# Substitutions at a nanobody interface on a glyoxalase-family enzyme

## The starting design and how it sits

The target was a catechol 2,3-dioxygenase-like lactoylglutathione lyase family enzyme from Betaproteobacteria; the chain modelled may be one domain of it.

Target sequence: MNPLSASSVTCMLPVKDLDRARRFYEDALGLEPLGAKPDGKFIYRCGGTELALFPKPEGTKAEHTAVSFRVDHISESVAALKKRGVRFADYDFPGLKTVEHVCVLGSEKAAWFEDPEGNILCLHEDIA

The binder was a nanobody, a single antibody domain that meets its target mainly through three loops, CDR1 to CDR3.

Starting binder sequence: EVQLVESGGGLVQAGGSLRLSCVASGINIGKSALAWYRQPPGNERDWVATIFRDIASIADSVKGRFTVSRDNAKNTLYLQMNSLEPEDTATYYCWDYKNKIWGQGTLVTVSS

Folding the sequences together gives this model.
Amino acid sequence: MNPLSASSVTCMLPVKDLDRARRFYEDALGLEPLGAKPDGKFIYRCGGTELALFPKPEGTKAEHTAVSFRVDHISESVAALKKRGVRFADYDFPGLKTVEHVCVLGSEKAAWFEDPEGNILCLHEDIA
Amino acid sequence: EVQLVESGGGLVQAGGSLRLSCVASGINIGKSALAWYRQPPGNERDWVATIFRDIASIADSVKGRFTVSRDNAKNTLYLQMNSLEPEDTATYYCWDYKNKIWGQGTLVTVSS
């Protein structure tokens, strides 16, 4: 019995300024808007899932990756998003080093950035 | 003033476990990039683990046996060491990448 194995997931992200956030997710990330819900959330289609922005005046205090987008060719995705104004983080610690913004972490490649609301976002590509 | 204080070292039999602690003051450990290093007798310091945000990296030589974690409420970094081997004998240090500060170290001795 697998109660939720066939269920879709909606990712919930707090935002301070919904208009500013929408410009980022729509213009920089290119997500397809699905519209507002009655409770004030704004929904995007993202592959087989949904991403919801909800107003929260204090924003996020999370210090972890909130959402990671799976991509087939991470270096191409990084290049495309940079052209649209996304700024990627770079790290140079033992065990956490980026080359052209991409870090290899065991079975995946990853690249990190933030939305204007302080949510930590990631692209990942599965290696194996 | 940033200070890092390691503890939890000691003498342990091979196959045993220890948990090291690094209590930080003057920084917010939840926002910091921190590491564990170890210095075997007569050798240079070797990287053991790094933690930053939700990312934890462990050196290949101890992968599967050591884990790094933290408790933000206690402002403390941990190194859980399992299945200890005599080759793990070293002084263990925590390191703050931003301020470039070492702790004073805690000695781990693994007997056969």

Residues are numbered sequentially along each chain. The structures and the binding outcomes below are all computed estimates, and experiments would be needed to confirm them.

In the starting model, the binder covered target loops around Glu63 to Thr65 and Tyr91 to Leu96, together with strand residues Leu105, Trp112 and Ile120. CDR2 supplied most of the contacts. Its Phe52 and Ile55 met nonpolar surface, Arg53 paired with the target's Glu114 and hydrogen-bonded to Tyr91, and Asp54 hydrogen-bonded to Thr65. Thr50 and Ser57 bonded to the backbone of Pro94 and Gly95. Lys31 and Ala33 of CDR1 touched Glu63 and Phe93, framework Trp47 lay against Pro94 and Gly95, and Tyr97 of CDR3 covered Phe93 and Pro94.

## Asparagine in place of Asp54, glutamate in place of Tyr97

The first variant changed CDR2 and CDR3 together. Asp54 touched the target's His64 and hydrogen-bonded to Thr65, through both its backbone and its side chain; Tyr97 lay against Phe93 and Pro94. The predicted binding call for the pair was no change, and the starting design remained the running best. Asn54 kept every contact of its predecessor, while Glu97 kept Phe93 but lost Pro94. Asparagine is close to aspartate in size and can still hydrogen-bond, which may be why so little changed at that position.

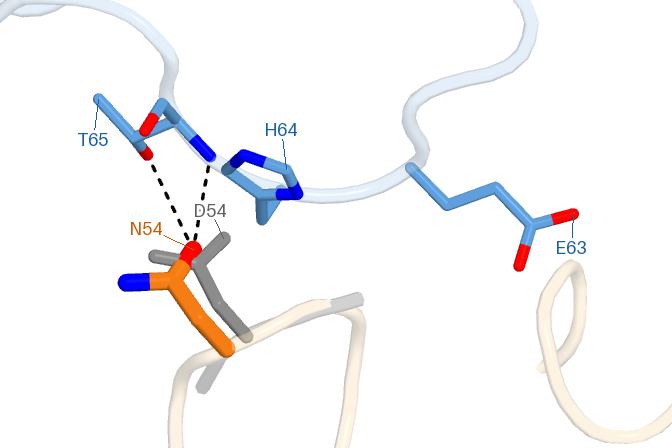
Close-up of asparagine in place of the binder's Asp54, near the target's Glu63, His64 and Thr65; the old side chain is gray, the new one orange and the target's residues blue. Each close-up shows one of several predicted models, with close polar atoms joined by dashes; the text follows the consensus of the predictions, so the two can differ.

## Phenylalanine in place of Arg53 and of Ile55

Both substitutions fell in CDR2. Arg53 hydrogen-bonded to the target's Tyr91, formed a salt bridge with Glu114 and touched Ile120; Ile55 sat against Leu96 and Trp112. The variant probably bound far less strongly, according to the model, and was not carried forward. Neither new side chain could be placed reliably, so its contacts cannot be described. One likely factor is that phenylalanine cannot replace arginine's positive charge beside acidic Glu114.

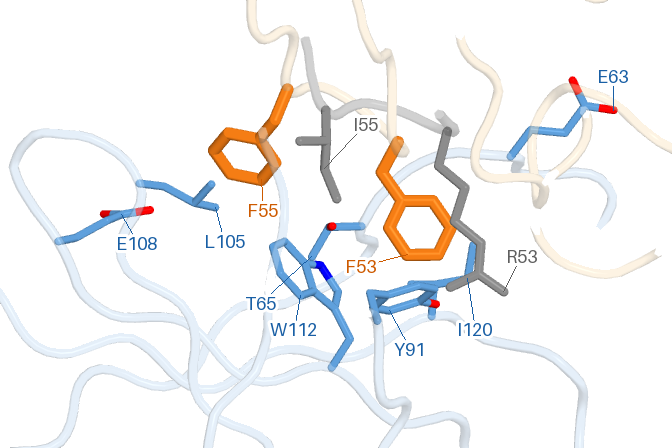
Close-up of phenylalanine in place of the binder's Arg53 and Ile55, with the target's Glu63, Thr65, Tyr91, Leu105, Glu108, Trp112 and Ile120.

## Leucine in place of Phe52

This single CDR2 substitution concerned a residue resting on the target's Tyr91 and Leu96. The predicted binding call was improved relative to the running best, and Leu52 was carried forward. Leucine touched the same two residues, while Arg53 elsewhere lost its salt bridge with Glu114. The contacts therefore do not account for the gain. A smaller nonpolar side chain may simply suit this patch better than an aromatic ring.

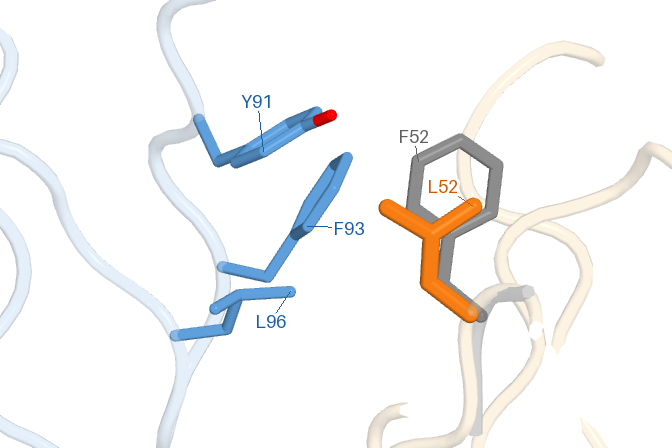
Close-up of leucine in place of the binder's Phe52, with the target's Tyr91, Phe93 and Leu96.

## Lysine in place of Gly30, asparagine in place of Ser32

Both substitutions lay in CDR1. Gly30 only grazed the target's Glu63, and Ser32 had no steady contact with the target. Predicted outcome: a plain gain of affinity, so both changes entered the running best. Lys30 now lay against Glu63 and formed a salt bridge with it, whereas Asn32 still made no steady contact. The new pairing of opposite charges is the likelier source of the gain, although the two substitutions were never separated.

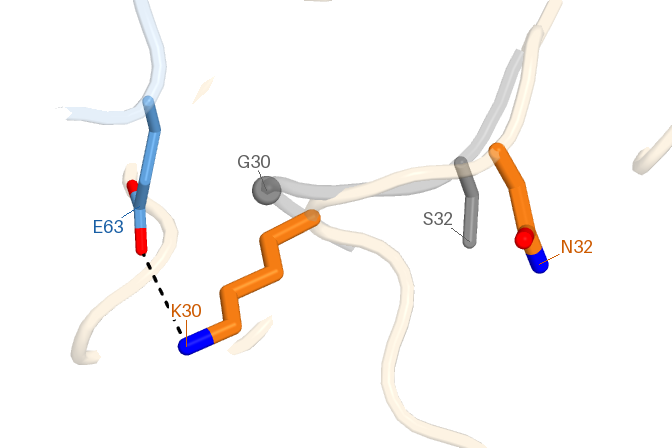
Close-up of lysine in place of the binder's Gly30 and asparagine in place of Ser32, with the target's Glu63.

## Glutamine in place of Arg53, glycine in place of Tyr97

In the running best, Arg53 touched the target's Glu63 and Ile120 and hydrogen-bonded to Tyr91, while Tyr97 covered Phe93 and Pro94. Set against that design, the variant was predicted to be far worse, and it was dropped. The whole binder shifted in the model. Gln53 moved to His64, Thr65 and Ile120, Gly97 made only marginal contact with Phe93, and Thr50 lost its bond to the backbone of Pro94. Lys31 gained a salt bridge with Glu114, which evidently did not compensate. Glycine has no side chain with which to cover Phe93 and Pro94, a probable part of the loss.

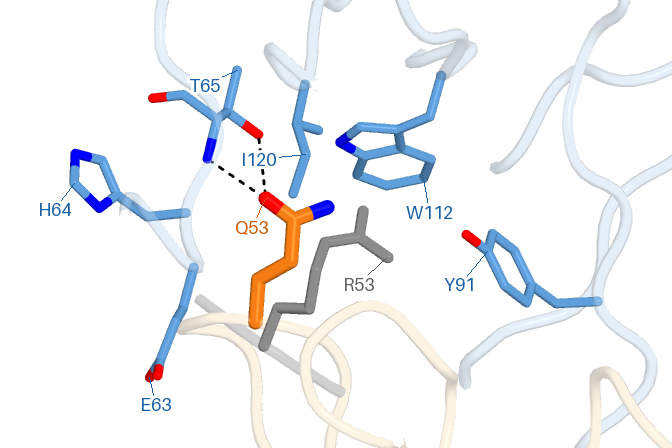
Close-up of glutamine in place of the binder's Arg53, with the target's Glu63, His64, Thr65, Tyr91, Trp112 and Ile120.

## Glutamine in place of Arg53

The same glutamine was then tested without the glycine, against the same Arg53 contacts with Glu63, Tyr91 and Ile120. Taken on its own, the substitution appeared to disfavor binding in the predictions, and Arg53 stayed. Gln53 made only slight contact with those three target residues. Glutamine is shorter and uncharged, so it probably cannot replace arginine beside Glu63. The loss was smaller than with Gly97 present, which suggests that the glycine had added harm of its own.

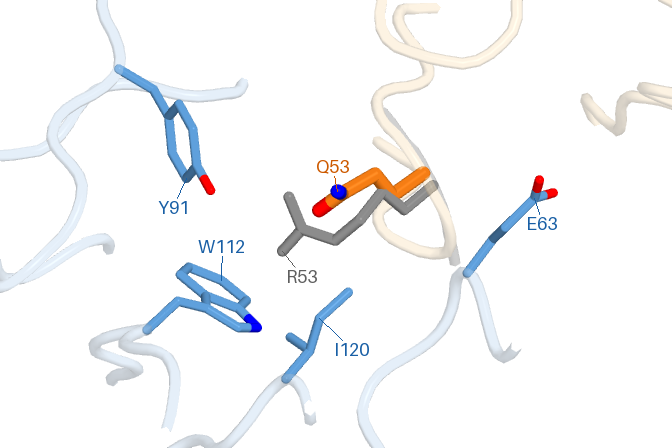
Close-up of glutamine in place of the binder's Arg53, with the target's Glu63, Tyr91, Trp112 and Ile120.

## Serine in place of Ala33, histidine in place of Arg53

Ala33, in CDR1, rested on the target's Phe93; Arg53 had the contacts already described. The predicted binding call for this pair was a large loss, and the running best stood. Neither new side chain could be positioned with confidence. Histidine is smaller than arginine and mostly uncharged near neutral pH, which may explain part of the result; the share due to Ser33 is unknown.

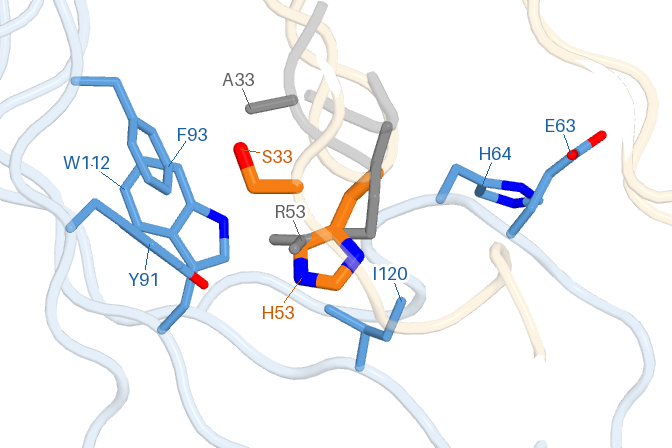
Close-up of histidine in place of the binder's Arg53 and serine in place of Ala33, with the target's Glu63, His64, Tyr91, Phe93, Trp112 and Ile120.

## Glycine in place of Ser57, asparagine in place of Tyr97

Ser57, in CDR2, touched the target's Gly95 and hydrogen-bonded to its backbone, while Tyr97 covered Phe93 and Pro94. The variant probably bound far less strongly, by the model's estimate, and was set aside. Gly57 kept only a trace of contact with Gly95, and Asn97 retained Phe93 but not Pro94. Asparagine is small and polar, likely a poor substitute for an aromatic ring on this nonpolar patch, though the pair leaves the two effects mixed.

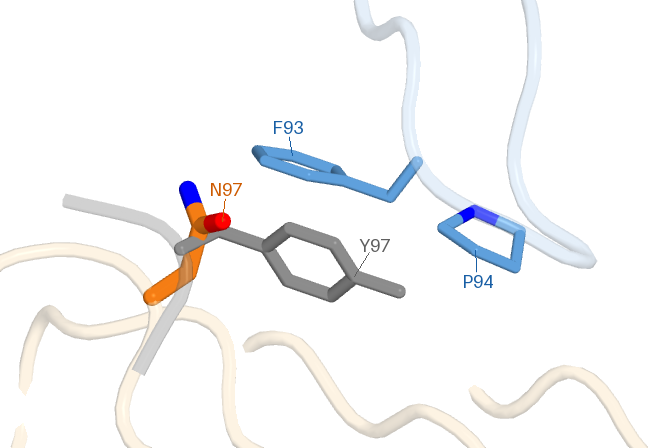
Close-up of asparagine in place of the binder's Tyr97, with the target's Phe93 and Pro94.

## Histidine in place of Lys30, asparagine in place of Thr50

Lys30 held its salt bridge with the target's Glu63, and Thr50, in CDR2, hydrogen-bonded to the backbone of Pro94. The predicted binding call was strongly weakened relative to the running best, which was kept. His30 still touched Glu63 and hydrogen-bonded to it, and Asn50 preserved the bond to Pro94. Nearby, Asp54 lost its packing against Thr65 and Ile55 lost Leu96. Exchanging a full charge for a mostly neutral ring probably weakened the attraction to Glu63.

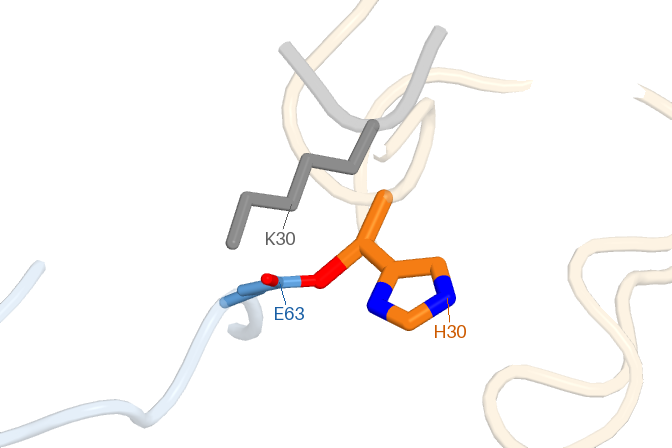
Close-up of histidine in place of the binder's Lys30, with the target's Glu63.

## Valine in place of Thr50, arginine in place of Ser57

Both CDR2 residues hydrogen-bonded to the target's backbone, Thr50 at Pro94 and Ser57 at Gly95. Predicted outcome: a plain loss of affinity, with no change to the running best. Val50 made only weak contact with Phe93, Pro94 and Leu96. Arg57 kept the bond to Gly95 and reached Leu105 as well. Valine's side chain cannot hydrogen-bond, so the missing bond to Pro94 is the more visible defect.

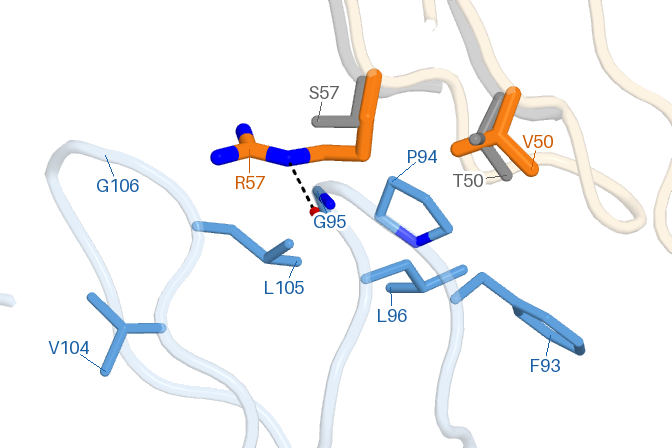
Close-up of arginine in place of the binder's Ser57 and valine in place of Thr50, with the target's Phe93, Pro94, Gly95, Leu96, Val104, Leu105 and Gly106.

## Arginine in place of Lys30, leucine in place of Asp54

Lys30 paired with the target's Glu63; Asp54 touched His64 and Thr65 and hydrogen-bonded to Thr65. Compared with the running best, this variant was predicted to be far worse, and neither change was retained. Arg30 kept both the contact and the salt bridge, and Arg53 regained its salt bridge with Glu114. Leu54 touched only His64. Because leucine's side chain cannot hydrogen-bond, the lost bonds to Thr65 are the likelier cause, though not a proven one.

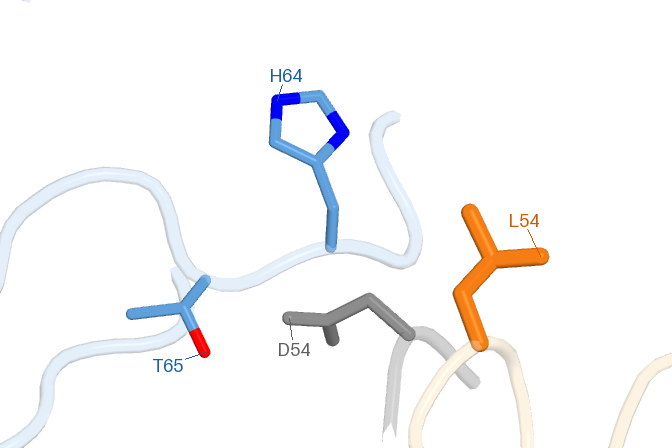
Close-up of leucine in place of the binder's Asp54, with the target's His64 and Thr65.

## Histidine in place of Lys30, asparagine in place of Asp54

Here the same two positions, with the same contacts to Glu63, His64 and Thr65, received different side chains. Taken together, the substitutions appeared to disfavor binding strongly in the predictions, and the running best was unchanged. His30 scarcely met Glu63. Asn54 kept its hydrogen bonds to Thr65 and its contact with His64, but no longer packed against Thr65. The lost charge pairing with Glu63 probably contributed, as it may have with the earlier histidine.

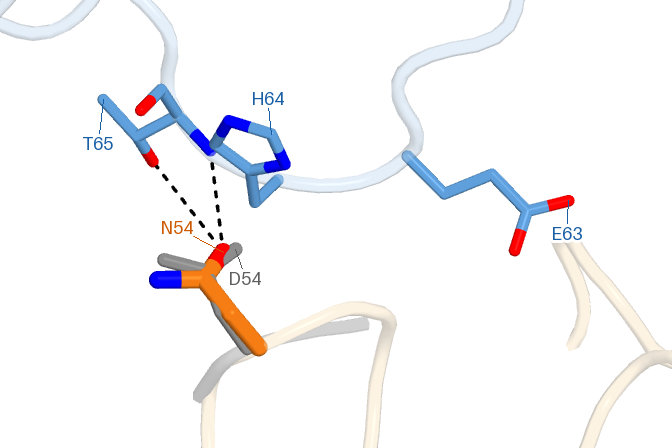
Close-up of asparagine in place of the binder's Asp54, with the target's Glu63, His64 and Thr65.

## Asparagine in place of Arg53, proline in place of Asp54

Arg53 touched the target's Glu63 and Ile120 and bonded to Tyr91, beside Asp54 with its bonds to Thr65. The predicted binding call for the pair was a loss, and it was not adopted. Asn53 hydrogen-bonded to Glu63, and Pro54 lay against His64, Thr65, Trp112 and Ile120. Ile55 gained Tyr91, while Leu52 lost Leu96. Wider contact did not rescue the variant, perhaps because proline's side chain cannot form the hydrogen bonds that aspartate made.

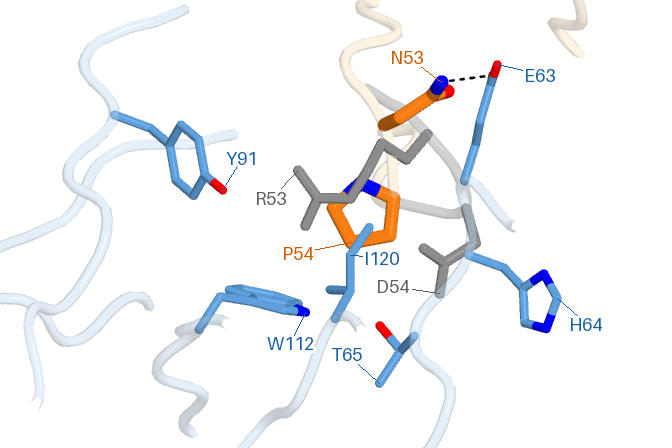
Close-up of proline in place of the binder's Asp54 and asparagine in place of Arg53, with the target's Glu63, His64, Thr65, Tyr91, Trp112 and Ile120.

## Alanine in place of Ser57

Ser57 was changed alone, putting its hydrogen bond to the backbone of the target's Gly95 to the test. The variant probably bound about as strongly, in the model's estimate, and Ser57 was retained. Ala57 still touched Gly95 but could not form the bond. That bond therefore seems to contribute little, and a small side chain appears sufficient here.

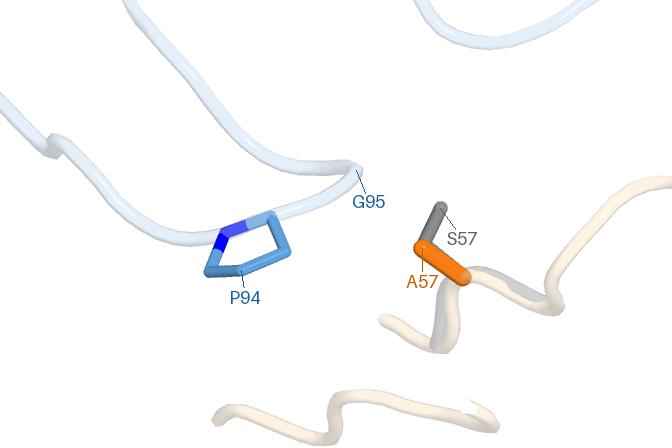
Close-up of alanine in place of the binder's Ser57, with the target's Pro94 and Gly95.

## Glutamate in place of Asp54, phenylalanine in place of Tyr97

Asp54 touched the target's His64 and Thr65 and bonded to the latter; Tyr97 covered Phe93 and Pro94. The predicted binding call was improved relative to the running best, and both substitutions were carried forward. Glu54 and Phe97 reproduced the contacts of the residues they replaced, so the contacts do not explain the gain. Glutamate preserves the negative charge and phenylalanine the aromatic ring, which fits the retained contacts but does not show which change helped.

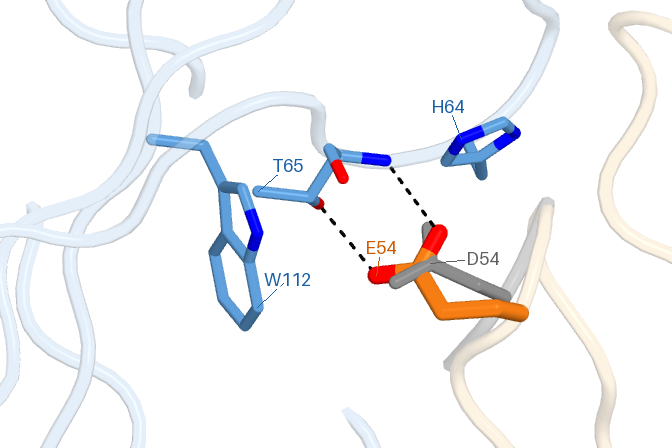
Close-up of glutamate in place of the binder's Asp54, with the target's His64, Thr65 and Trp112.

## Aspartate in place of Glu54, tryptophan in place of Phe97

This variant returned position 54 to aspartate and enlarged the CDR3 ring. Glu54 met the target's His64 and Thr65, and Phe97 met Phe93 and Pro94. Predicted outcome: a plain loss of affinity, leaving Glu54 and Phe97 in place. Again, both new side chains kept the old contacts, which leaves the loss unexplained. Tryptophan's extra bulk may be unwelcome, or the shorter acid may be at fault.

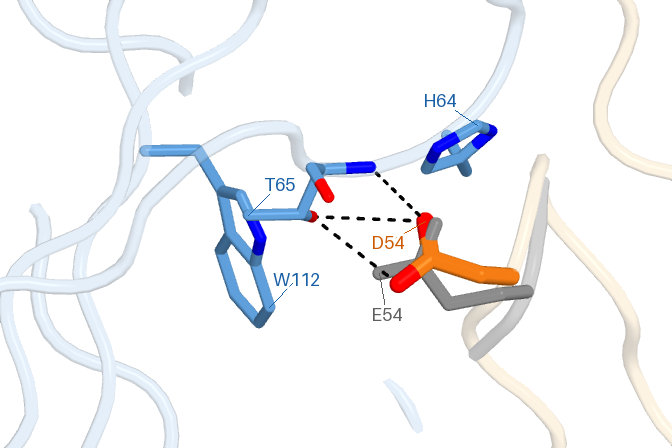
Close-up of aspartate in place of the binder's Glu54, with the target's His64, Thr65 and Trp112.

## Asparagine in place of Glu54, lysine in place of Ile55

Glu54 held its bonds to the target's Thr65, and Ile55 rested on Leu96, Leu105 and Trp112. Beside the running best, the variant was predicted to be far worse, and it was rejected. Asn54 kept only His64. Lys55 touched Tyr91, Leu96 and Trp112 but lost Leu105, and Arg53 lost Glu63. A charged side chain is probably ill suited to this largely nonpolar pocket, though the lost bonds to Thr65 may matter as much.

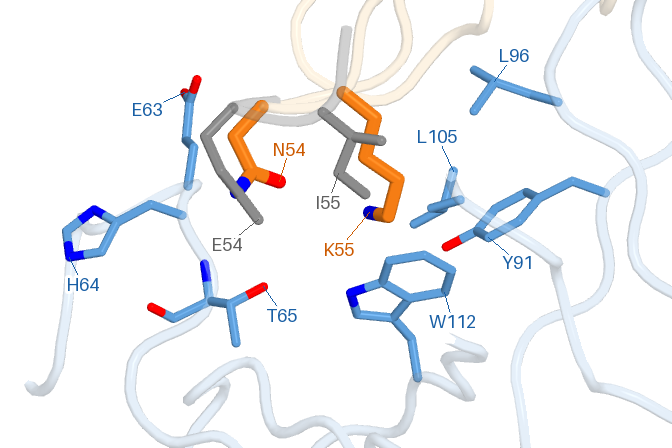
Close-up of lysine in place of the binder's Ile55 and asparagine in place of Glu54, with the target's Glu63, His64, Thr65, Tyr91, Leu96, Leu105 and Trp112.

## Threonine in place of Ala33, tryptophan in place of Ile55

Ala33 rested on the target's Phe93, and Ile55 on Leu96, Leu105 and Trp112. Taken together, the two substitutions appeared to disfavor binding strongly in the predictions, and the running best was kept. Thr33 still touched Phe93. Trp55 met Leu105, Glu108 and Trp112 but lost Leu96, and Arg53 lost Glu63. Tryptophan is much larger than isoleucine and may not fit without disturbing its neighbors.

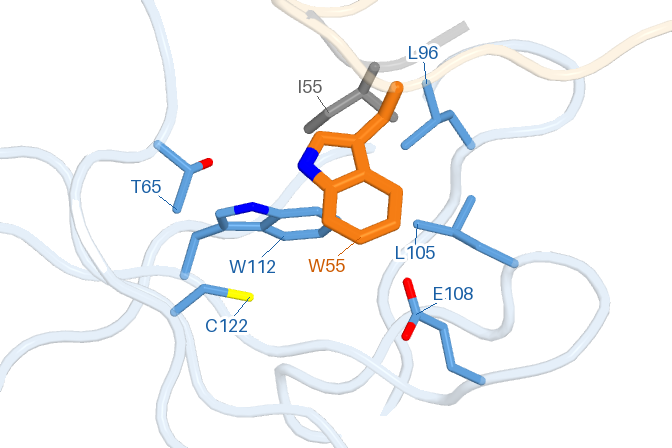
Close-up of tryptophan in place of the binder's Ile55, with the target's Thr65, Leu96, Leu105, Glu108, Trp112 and Cys122.

## The final design

The overall best was the running best that carried Lys30, Asn32, Leu52, Glu54 and Phe97. It was predicted to bind far more strongly than the starting design, with a confidently modelled interface. Framework Asn72, never substituted, also hydrogen-bonded to the target's Glu63 in this model.

Final binder sequence: EVQLVESGGGLVQAGGSLRLSCVASGINIKKNALAWYRQPPGNERDWVATILREIASIADSVKGRFTVSRDNAKNTLYLQMNSLEPEDTATYYCWDFKNKIWGQGTLVTVSS

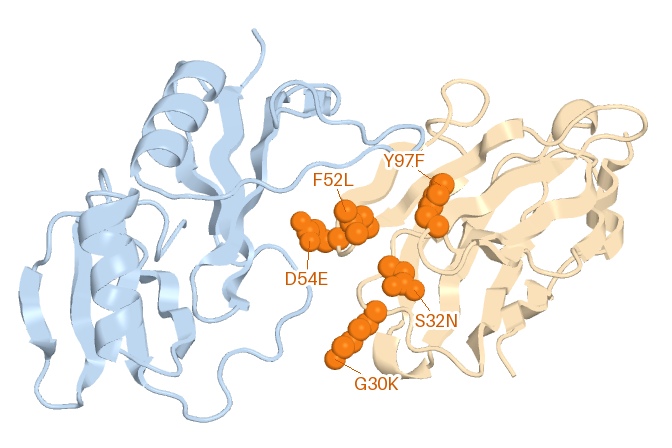
The whole final complex, with the target in pale blue, the binder in pale orange and the side chains that differ from the start shown as orange spheres.

## What this target wants from a binder

The predictions favor a positive charge facing the target's Glu63. Lysine at position 30 arrived with a gain, and both pairs containing histidine there fell far behind. Arginine kept the salt bridge but was tested only beside a disruptive partner. At position 53, arginine is the best supported choice: glutamine alone was worse, and phenylalanine, histidine and asparagine all appeared in losing pairs.

Position 54 favors an acid that can hydrogen-bond to Thr65. Glutamate came with a gain, though never alone. Asparagine was tolerated once but appeared in two large losses, and leucine and proline also accompanied losses.

Nonpolar surface calls for side chains of the right size. Leucine at position 52 is supported by a single substitution. Isoleucine at position 55 outlasted phenylalanine, lysine and tryptophan, each tested in a pair. At position 97, a phenylalanine ring over Phe93 and Pro94 is favored; glycine appeared harmful, asparagine and tryptophan came with losses, and glutamate was neutral in its one pairing.

Threonine at position 50 is worth keeping for its bond to Pro94, although neither replacement was tested alone. Position 57 tolerates alanine, so its hydrogen bond looks dispensable. Alanine at position 33 is the cautious choice, since serine and threonine were seen only in losing pairs. Above all, the predictions advise against giving up the charges facing Glu63 or forcing bulk or charge into the pocket around Leu96, Leu105 and Trp112.